Editing a helical minibinder against an archaeal tRNA-guanine(15) transglycosylase

The starting design was a 63-residue minibinder that laid two helices against an archaeal tRNA-guanine(15) transglycosylase, or possibly just one domain of that enzyme. Every structure here is a computed model, and every binding outcome is a prediction drawn from such models, with nothing measured.

Target sequence: MKEEERNKKLKTARTIADYQFGRGAGETLFPDTDTVEFMLSKTRRISQIKDNGTRIATLRSADGLLTLSVEGAKRLHRFFEYPGIRVVMNEESSEFIKDGGTAFCKHLIDADPAIRAYDEVILVDEHDNLLATGKAMLSGEEMKKFEHGVAVKVRYGAS

Starting binder sequence: MMSEREELEEELERLKREFYRLREKLARIAKEGGPTDAKEFQKVWDEYMEVVKEMAEVEEKLQ

Predicted starting complex, target first:
Amino acid sequence: MKEEERNKKLKTARTIADYQFGRGAGETLFPDTDTVEFMLSKTRRISQIKDNGTRIATLRSADGLLTLSVEGAKRLHRFFEYPGIRVVMNEESSEFIKDGGTAFCKHLIDADPAIRAYDEVILVDEHDNLLATGKAMLSGEEMKKFEHGVAVKVRYGAS
Amino acid sequence: MMSEREELEEELERLKREFYRLREKLARIAKEGGPTDAKEFQKVWDEYMEVVKEMAEVEEKLQ
Repeated sequence: MKEEERNKKLKTARTIADYQFGRGAGETLFPDTDTVEFMLSKTRRISQIKDNGTRIATLRSADGLLTLSVEGAKRLHRFFEYPGIRVVMNEESSEFIKDGGTAFCKHLIDADPAIRAYDEVILVDEHDNLLATGKAMLSGEEMKKFEHGVAVKVRYGAS
Repeated sequence: MMSEREELEEELERLKREFYRLREKLARIAKEGGPTDAKEFQKVWDEYMEVVKEMAEVEEKLQ
């Protein structure tokens, strides 16, 4: 019963991740191990998903999307080949972004063309090192075209 | 005449459309709704979770 309920939550979280980030994201984020735990809200909805005590992702009740911790971002970064889910920032802005600073269009070098506005994305430097994770404010194409404005609101810097 | 696989693939495409529609609806209710819209939000959240469950079941059959 408890194990059966857990397995249903695992399938649910993985399915959301696959449709949100891409096929394979769910298994990558949430392996089928007894170390993966589901924290519930007061209304018994999945709220946070942890692995070995570390938060991997949060399932937002406001829109049903997953937001990533830094560890979740690391998992997807290793899984998706460049440029999947990536926004690429120049060397000049990299330390600022690793510390949680906003990613502006003027410092952007490249972006995954599949990104839509308000997608959860990862930020990388020119060498594909992870800098941060956050919410895209523009599509991947818009980010590359605009000279000014916010490209990504950073949630968590990798520092 | 459609095969079982083709029927499952067609059902999955319908569920994907519902998935994205319900996601957008949740976001809209949360943004535009007041504190008293919790009943409507919960109803739509339950529909969204049912669609996710159904998609997982169909995908398992397509494996």

The binder's first helix ran from the target's Tyr19 past Leu65 to the loop holding Ala62 and Asp63. Its second helix stretched from that loop and the target's Arg45 to the target helix bearing Lys11, Thr12, Thr15, Ile16 and Tyr19. Each mutant was made from, and compared with, the best design so far, called the template.

The first mutant carried L12M, at a leucine in the binder's first helix that only grazed the target's Tyr19. The edit was predicted to be very harmful. No reliable binding pose emerged, and so slight an original contact does not explain the result.

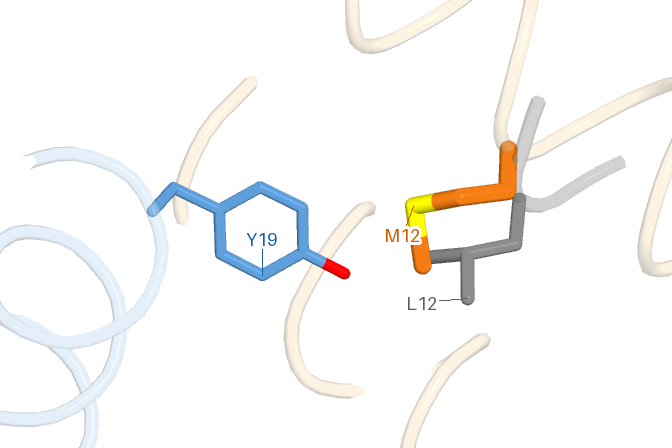
L12M beside the target's Tyr19, with the old side chain in gray, the new one in orange and the target in blue. In every panel, a dashed line is a polar contact in that particular model; some don't hold up in repeat predictions, and the text doesn't count them.

E59N changed a second-helix glutamate that lay against the target's Tyr19 and hydrogen-bonded to it. Predicted affinity decreased, and the complex could not be modeled with confidence. Asparagine is shorter and uncharged, which may have weakened the contact in this particular background.

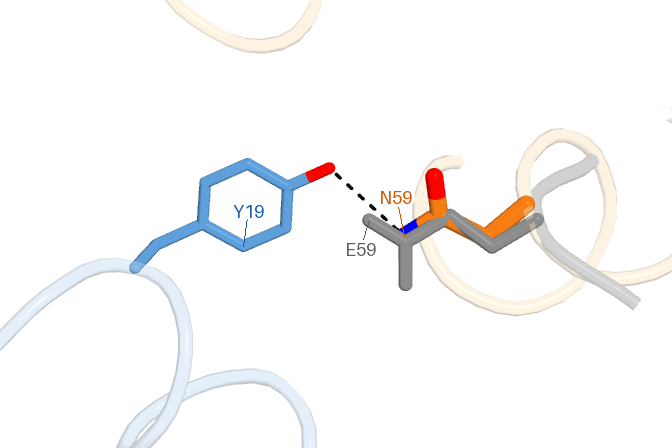
E59N and the target's Tyr19.

D46N removed the charge from a second-helix aspartate that had no lasting contact with the target. This was computed to be unfavorable. The mutant's placement was uncertain, and the contacts offered no reason why.

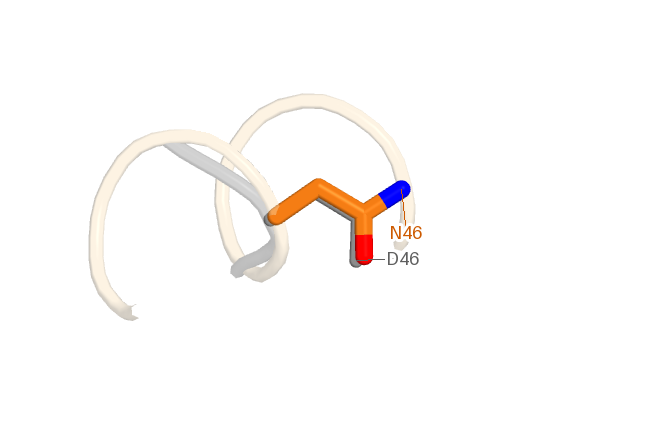
D46N, with no target residue near enough to be drawn.

F41H replaced a second-helix phenylalanine that rested on the target's Arg45, Ser61 and Ala62. Predicted affinity increased greatly, and the mutant became the template. His41 still leaned on Ala62, but it also hydrogen-bonded to that residue's backbone and to Arg45. Exposed loops present polar groups that a phenyl ring cannot pair with, so a flat ring with its own hydrogen-bonding atoms probably suited the site better.

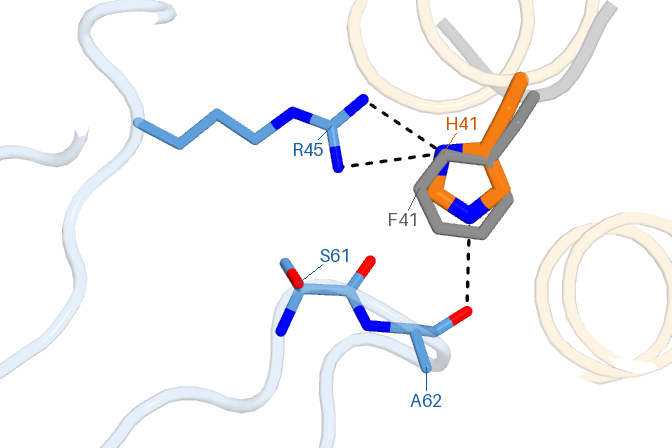
F41H among the target's Arg45, Ser61 and Ala62.

The next mutant combined L26P, Y48W, M55F and E60Q. In the template, Leu26 touched the target's Asp63, and Tyr48 lay on Ile16 and Gly64 while hydrogen-bonding to the Gly64 backbone. Met55 covered the target's Thr15 and Tyr19, and Glu60 formed a salt bridge with Lys11. The set was predicted to be strongly deleterious and gave no trustworthy pose. Proline disrupts helices, larger rings can crowd an interface, and glutamine cannot form a salt bridge, but these possible causes could not be separated.

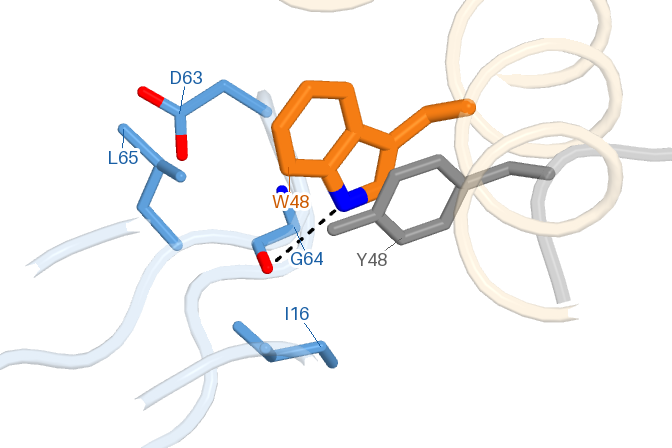
Y48W near the target's Ile16, Asp63, Gly64 and Leu65.

Q42R altered a second-helix glutamine that hydrogen-bonded to the target's Arg45. It was predicted to be neutral, so the template stayed. Arg42 bonded to the backbone of the target's Thr43 instead, while the binder's Tyr20 lost its bond to the backbone of Tyr19. The new bond may have roughly offset the losses.

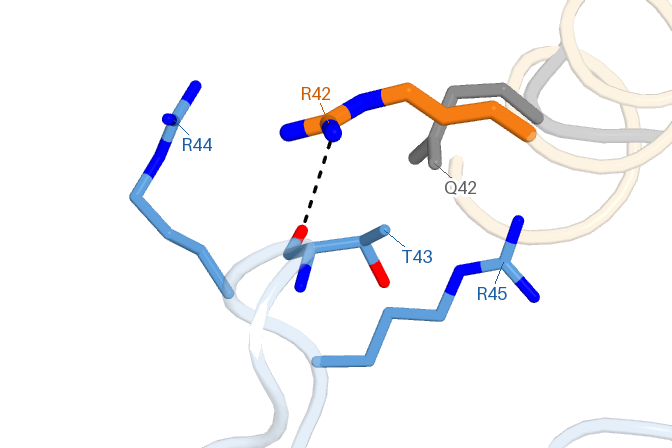
Q42R with the target's Thr43, Arg44 and Arg45.

K16R exchanged a first-helix lysine that lay along the target's Tyr19. Predicted affinity hardly moved, and the edit was not kept. Arg16 made the same contact, and the binder's Phe19 picked up the target's Ile16. Both lysine and arginine have a carbon stem that can rest on a ring, which may explain the tolerance.

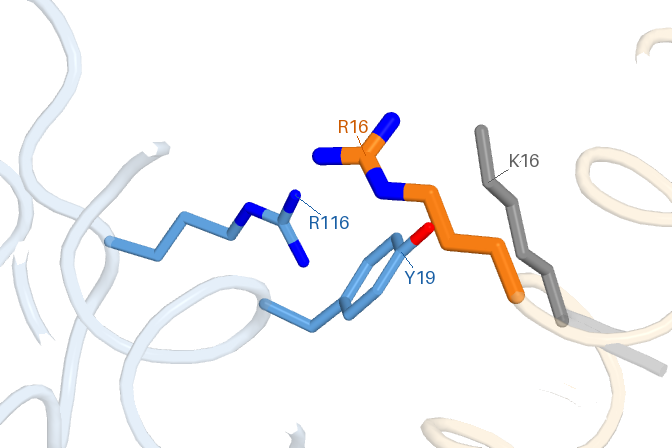
K16R near the target's Tyr19 and Arg116.

R23Y, L26F, A27L and E59R came together. On the first helix, Arg23 rested on the target's Leu65, Leu26 met Asp63, and Ala27 brushed Ala62 and Asp63. On the second, Glu59 bonded to the target's Tyr19. The combination was computed to be highly unfavorable.

New contacts nevertheless appeared. Tyr23 bonded to the target's Asp119, Phe26 spread onto Ala62, Leu27 reached Tyr118, and Arg59 left Tyr19 for Thr15 and a salt bridge with Asp18. Meanwhile, the binder's His41 lost its bond to Arg45, and Ala30 came off Ala62. The bulkier residues may have shifted the binder away from its loop contacts. Added contacts do not by themselves make a better design.

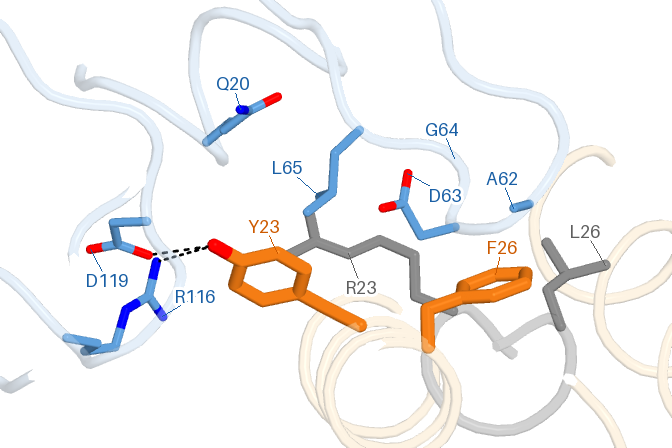
R23Y and L26F near the target's Ala62, Asp63, Leu65, Arg116 and Asp119.

H41I replaced the histidine that bonded to the target's Arg45 and the Ala62 backbone. The edit was predicted to be harmful. Ile41 held no stable contact with the target, and the binder's Tyr20 lost its backbone bond to Tyr19. With neither a flat ring nor polar side-chain atoms, isoleucine seemed poorly matched to these loops.

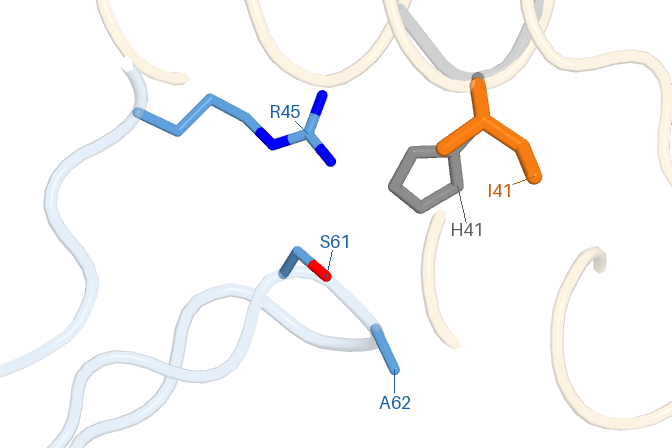
H41I facing the target's Arg45, Ser61 and Ala62.

Another mutant joined K16V, H41Y, M49I and E59D. Beforehand, Lys16 and Glu59 engaged the target's Tyr19, His41 bonded to Arg45 and Ala62, and Met49 in the second helix touched Thr12. Together the edits were predicted to be harmless, though with no gain to carry forward.

Val16 and Ile49 kept the old partners. Asp59 retained the Tyr19 bond and added a salt bridge with the target's Arg23. Tyr41 lay on Arg45 and Ser61 and bonded to the Ser61 backbone. That fits a preference for a polar ring at this position, although the other edits could have masked a cost.

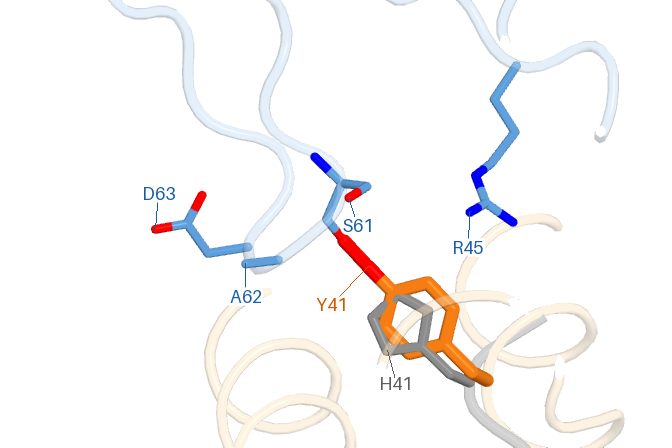
H41Y with the target's Arg45, Ser61, Ala62 and Asp63.

Y20F, Q42M, W45D and V52L were then made as a group. The binder's Tyr20 bonded to the backbone of the target's Tyr19, and Gln42 bonded to Arg45. Trp45 spanned the target's Arg45, Leu59, Ser61 and Gly64, while Val52 nestled among Thr12, Thr15 and Ile16. Predicted affinity decreased sharply, and no dependable pose was found. Swapping a broad indole ring for a small charged group is a plausible cause, but the mutant also removed hydrogen-bonding groups and enlarged a well-surrounded valine.

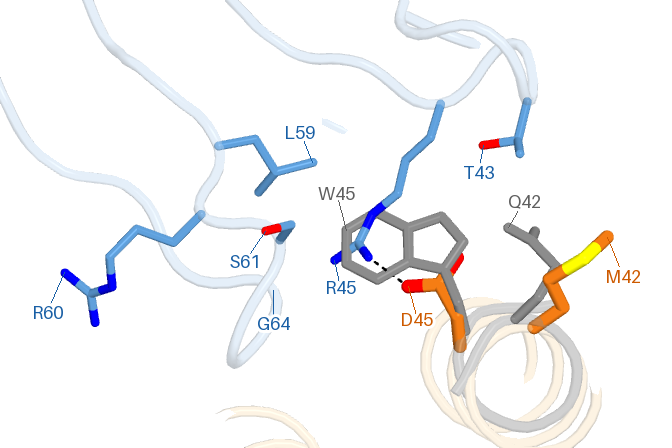
W45D and Q42M near the target's Thr43, Arg45, Leu59, Ser61 and Gly64.

A56V enlarged a second-helix alanine that scarcely reached the target's Lys11 and Thr15. It was predicted to be neutral and was not adopted. Val56 settled against both residues, while the binder's Leu12 and Phe19 gained contact with Tyr19 and Ile16, respectively. There was apparently room for valine but little benefit in filling it.

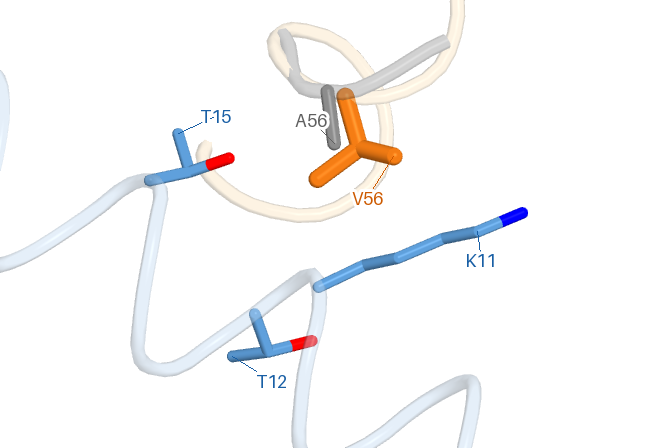
A56V beside the target's Lys11, Thr12 and Thr15.

The following mutant held E6R, Q42M, E50D and E59L. The binder's Glu6 and Glu50 had no persistent target contacts, whereas Gln42 bonded to the target's Arg45 and Glu59 to Tyr19. The set was computed to be unfavorable. Arg6 and Asp50 remained unengaged, and Met42 and Leu59 only skimmed the old partners. The binder's Trp45 gained contact with Arg60, but His41 lost its Arg45 bond. Losing polar links at both ends of the second helix was a likely cause, though no edit was isolated.

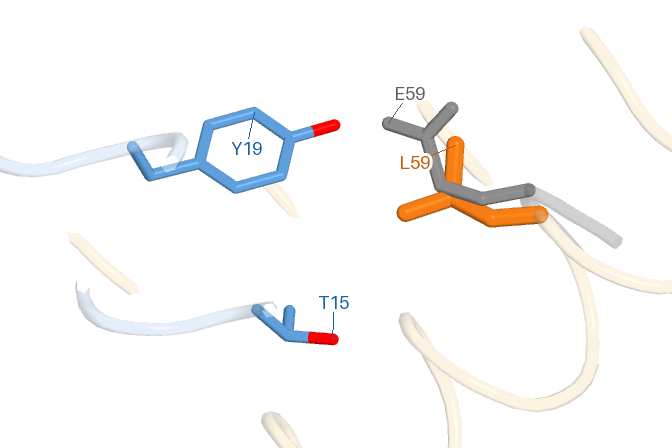
E59L near the target's Thr15 and Tyr19.

R23Q changed the first-helix arginine that rested on the target's Leu65. The edit was predicted to be beneficial, and this mutant became the template. Gln23 kept the Leu65 contact, and the binder's Phe19 reached Ile16. That extra packing had also appeared in neutral mutants, so it is not a sufficient explanation. A smaller, uncharged side chain may simply have sat more comfortably beside a leucine.

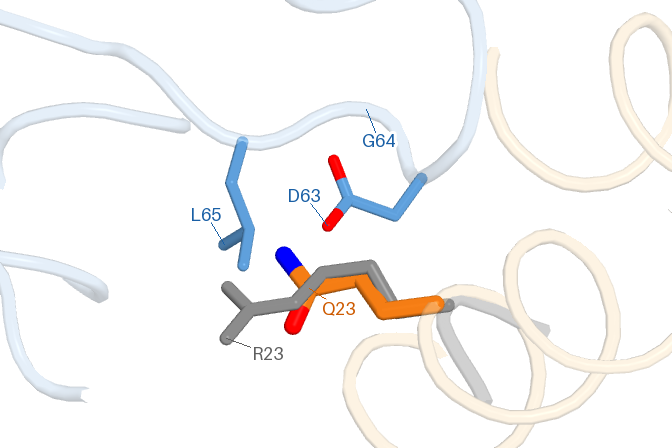
R23Q with the target's Asp63, Gly64 and Leu65.

M49I, K53D, V58I and E59N all fell in the second helix. Met49 touched the target's Thr12 and Glu59 bonded to Tyr19, while Lys53 and Val58 had no regular partners. The group was predicted to be helpful, and all four edits passed into the template.

Asp53 formed a salt bridge with the target's Lys8 and a hydrogen bond with Thr12, and the binder's Glu60 now packed against Lys11. Ile49 made only glancing contact, Ile58 made no steady one, and Asn59 kept the Tyr19 bond. Placing an acid near the target's lysines is an appealing explanation, but K53D was never tested alone. E59N by itself had been computed to be unfavorable, so either its effect depended on the background or other edits outweighed it.

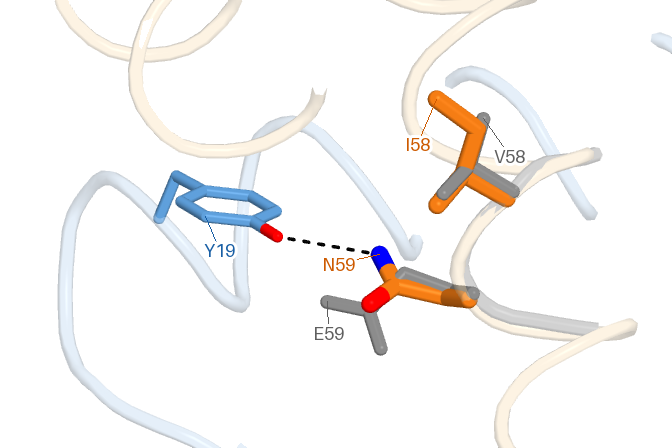
E59N and V58I near the target's Tyr19.

L12M, Q42R, D53N and A56N were applied to this template. Leu12 grazed the target's Tyr19, Gln42 bonded to Arg45, Asp53 engaged Lys8 and Thr12, and Ala56 lay on Thr15. Predicted affinity decreased steeply, and the template stood.

Asn53 kept the Thr12 bond but lost the salt bridge, and Arg42 made little contact. Met12 packed on Tyr19. Asn56 bonded to Thr15 and pressed on Lys11, where the binder's Glu60 lost its packing. The missing charge pair may have mattered, but L12M had been predicted to be very harmful alone, so the cause remained ambiguous.

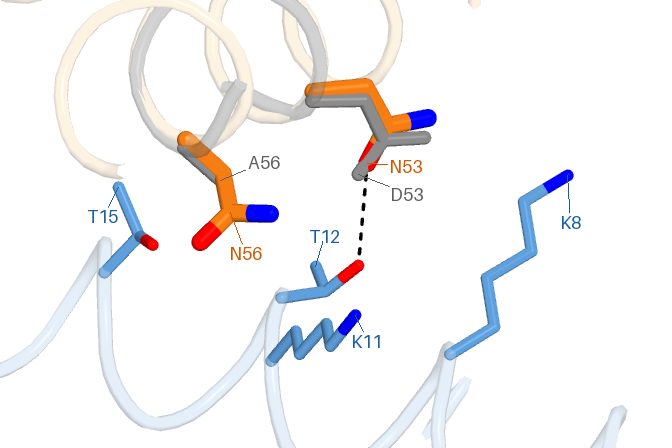
A56N and D53N with the target's Lys8, Lys11, Thr12 and Thr15.

The best design overall therefore carried R23Q, F41H, M49I, K53D, V58I and E59N. It was computed to be far more favorable than the start, and its interface was modeled with confidence.

Final binder sequence: MMSEREELEEELERLKREFYRLQEKLARIAKEGGPTDAKEHQKVWDEYIEVVDEMAEINEKLQ

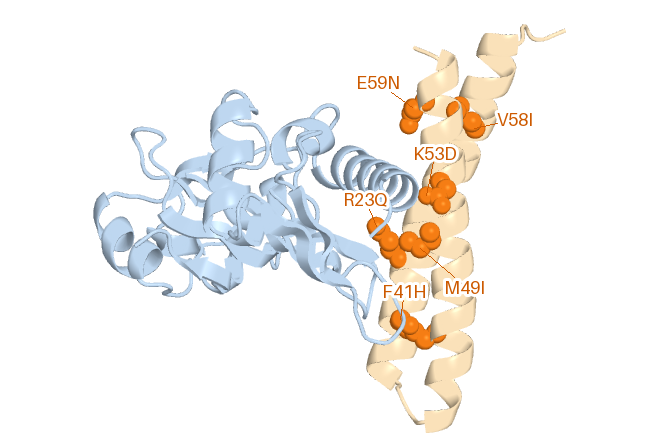
The whole final complex, with the target in pale blue, the binder in pale orange and side chains that differ from the start as orange spheres.

For this target, the predictions most clearly favored a polar ring at binder position 41, with histidine bonding to the target's Arg45 and the backbone of Ser61 and Ala62. They also favored glutamine over arginine at position 23, beside the target's Leu65. With less certainty, they favored an acid at 53 to meet the target's Lys8, alongside the binder's Glu60 paired with Lys11, and a hydrogen-bonding side chain at 59 facing Tyr19.

The central packing came from the binder's Trp45 and Tyr48 over the target's Gly64 region and from Val52 against the target helix. The binder's Lys16, Phe19, Tyr20 and Met55 gathered around the target's Tyr19. Most of these were changed only in groups, if at all, so keeping them is prudent although their individual worth is unknown. Binder positions 16, 42 and 56 tolerated some substitution.

The predictions argued against phenylalanine or isoleucine at binder position 41, methionine at 12 and asparagine at 46. They also disfavored combinations that put proline or extra bulk in the middle of the first helix, removed Trp45, or traded the hydrogen bonds at 42 and 59 for nonpolar side chains.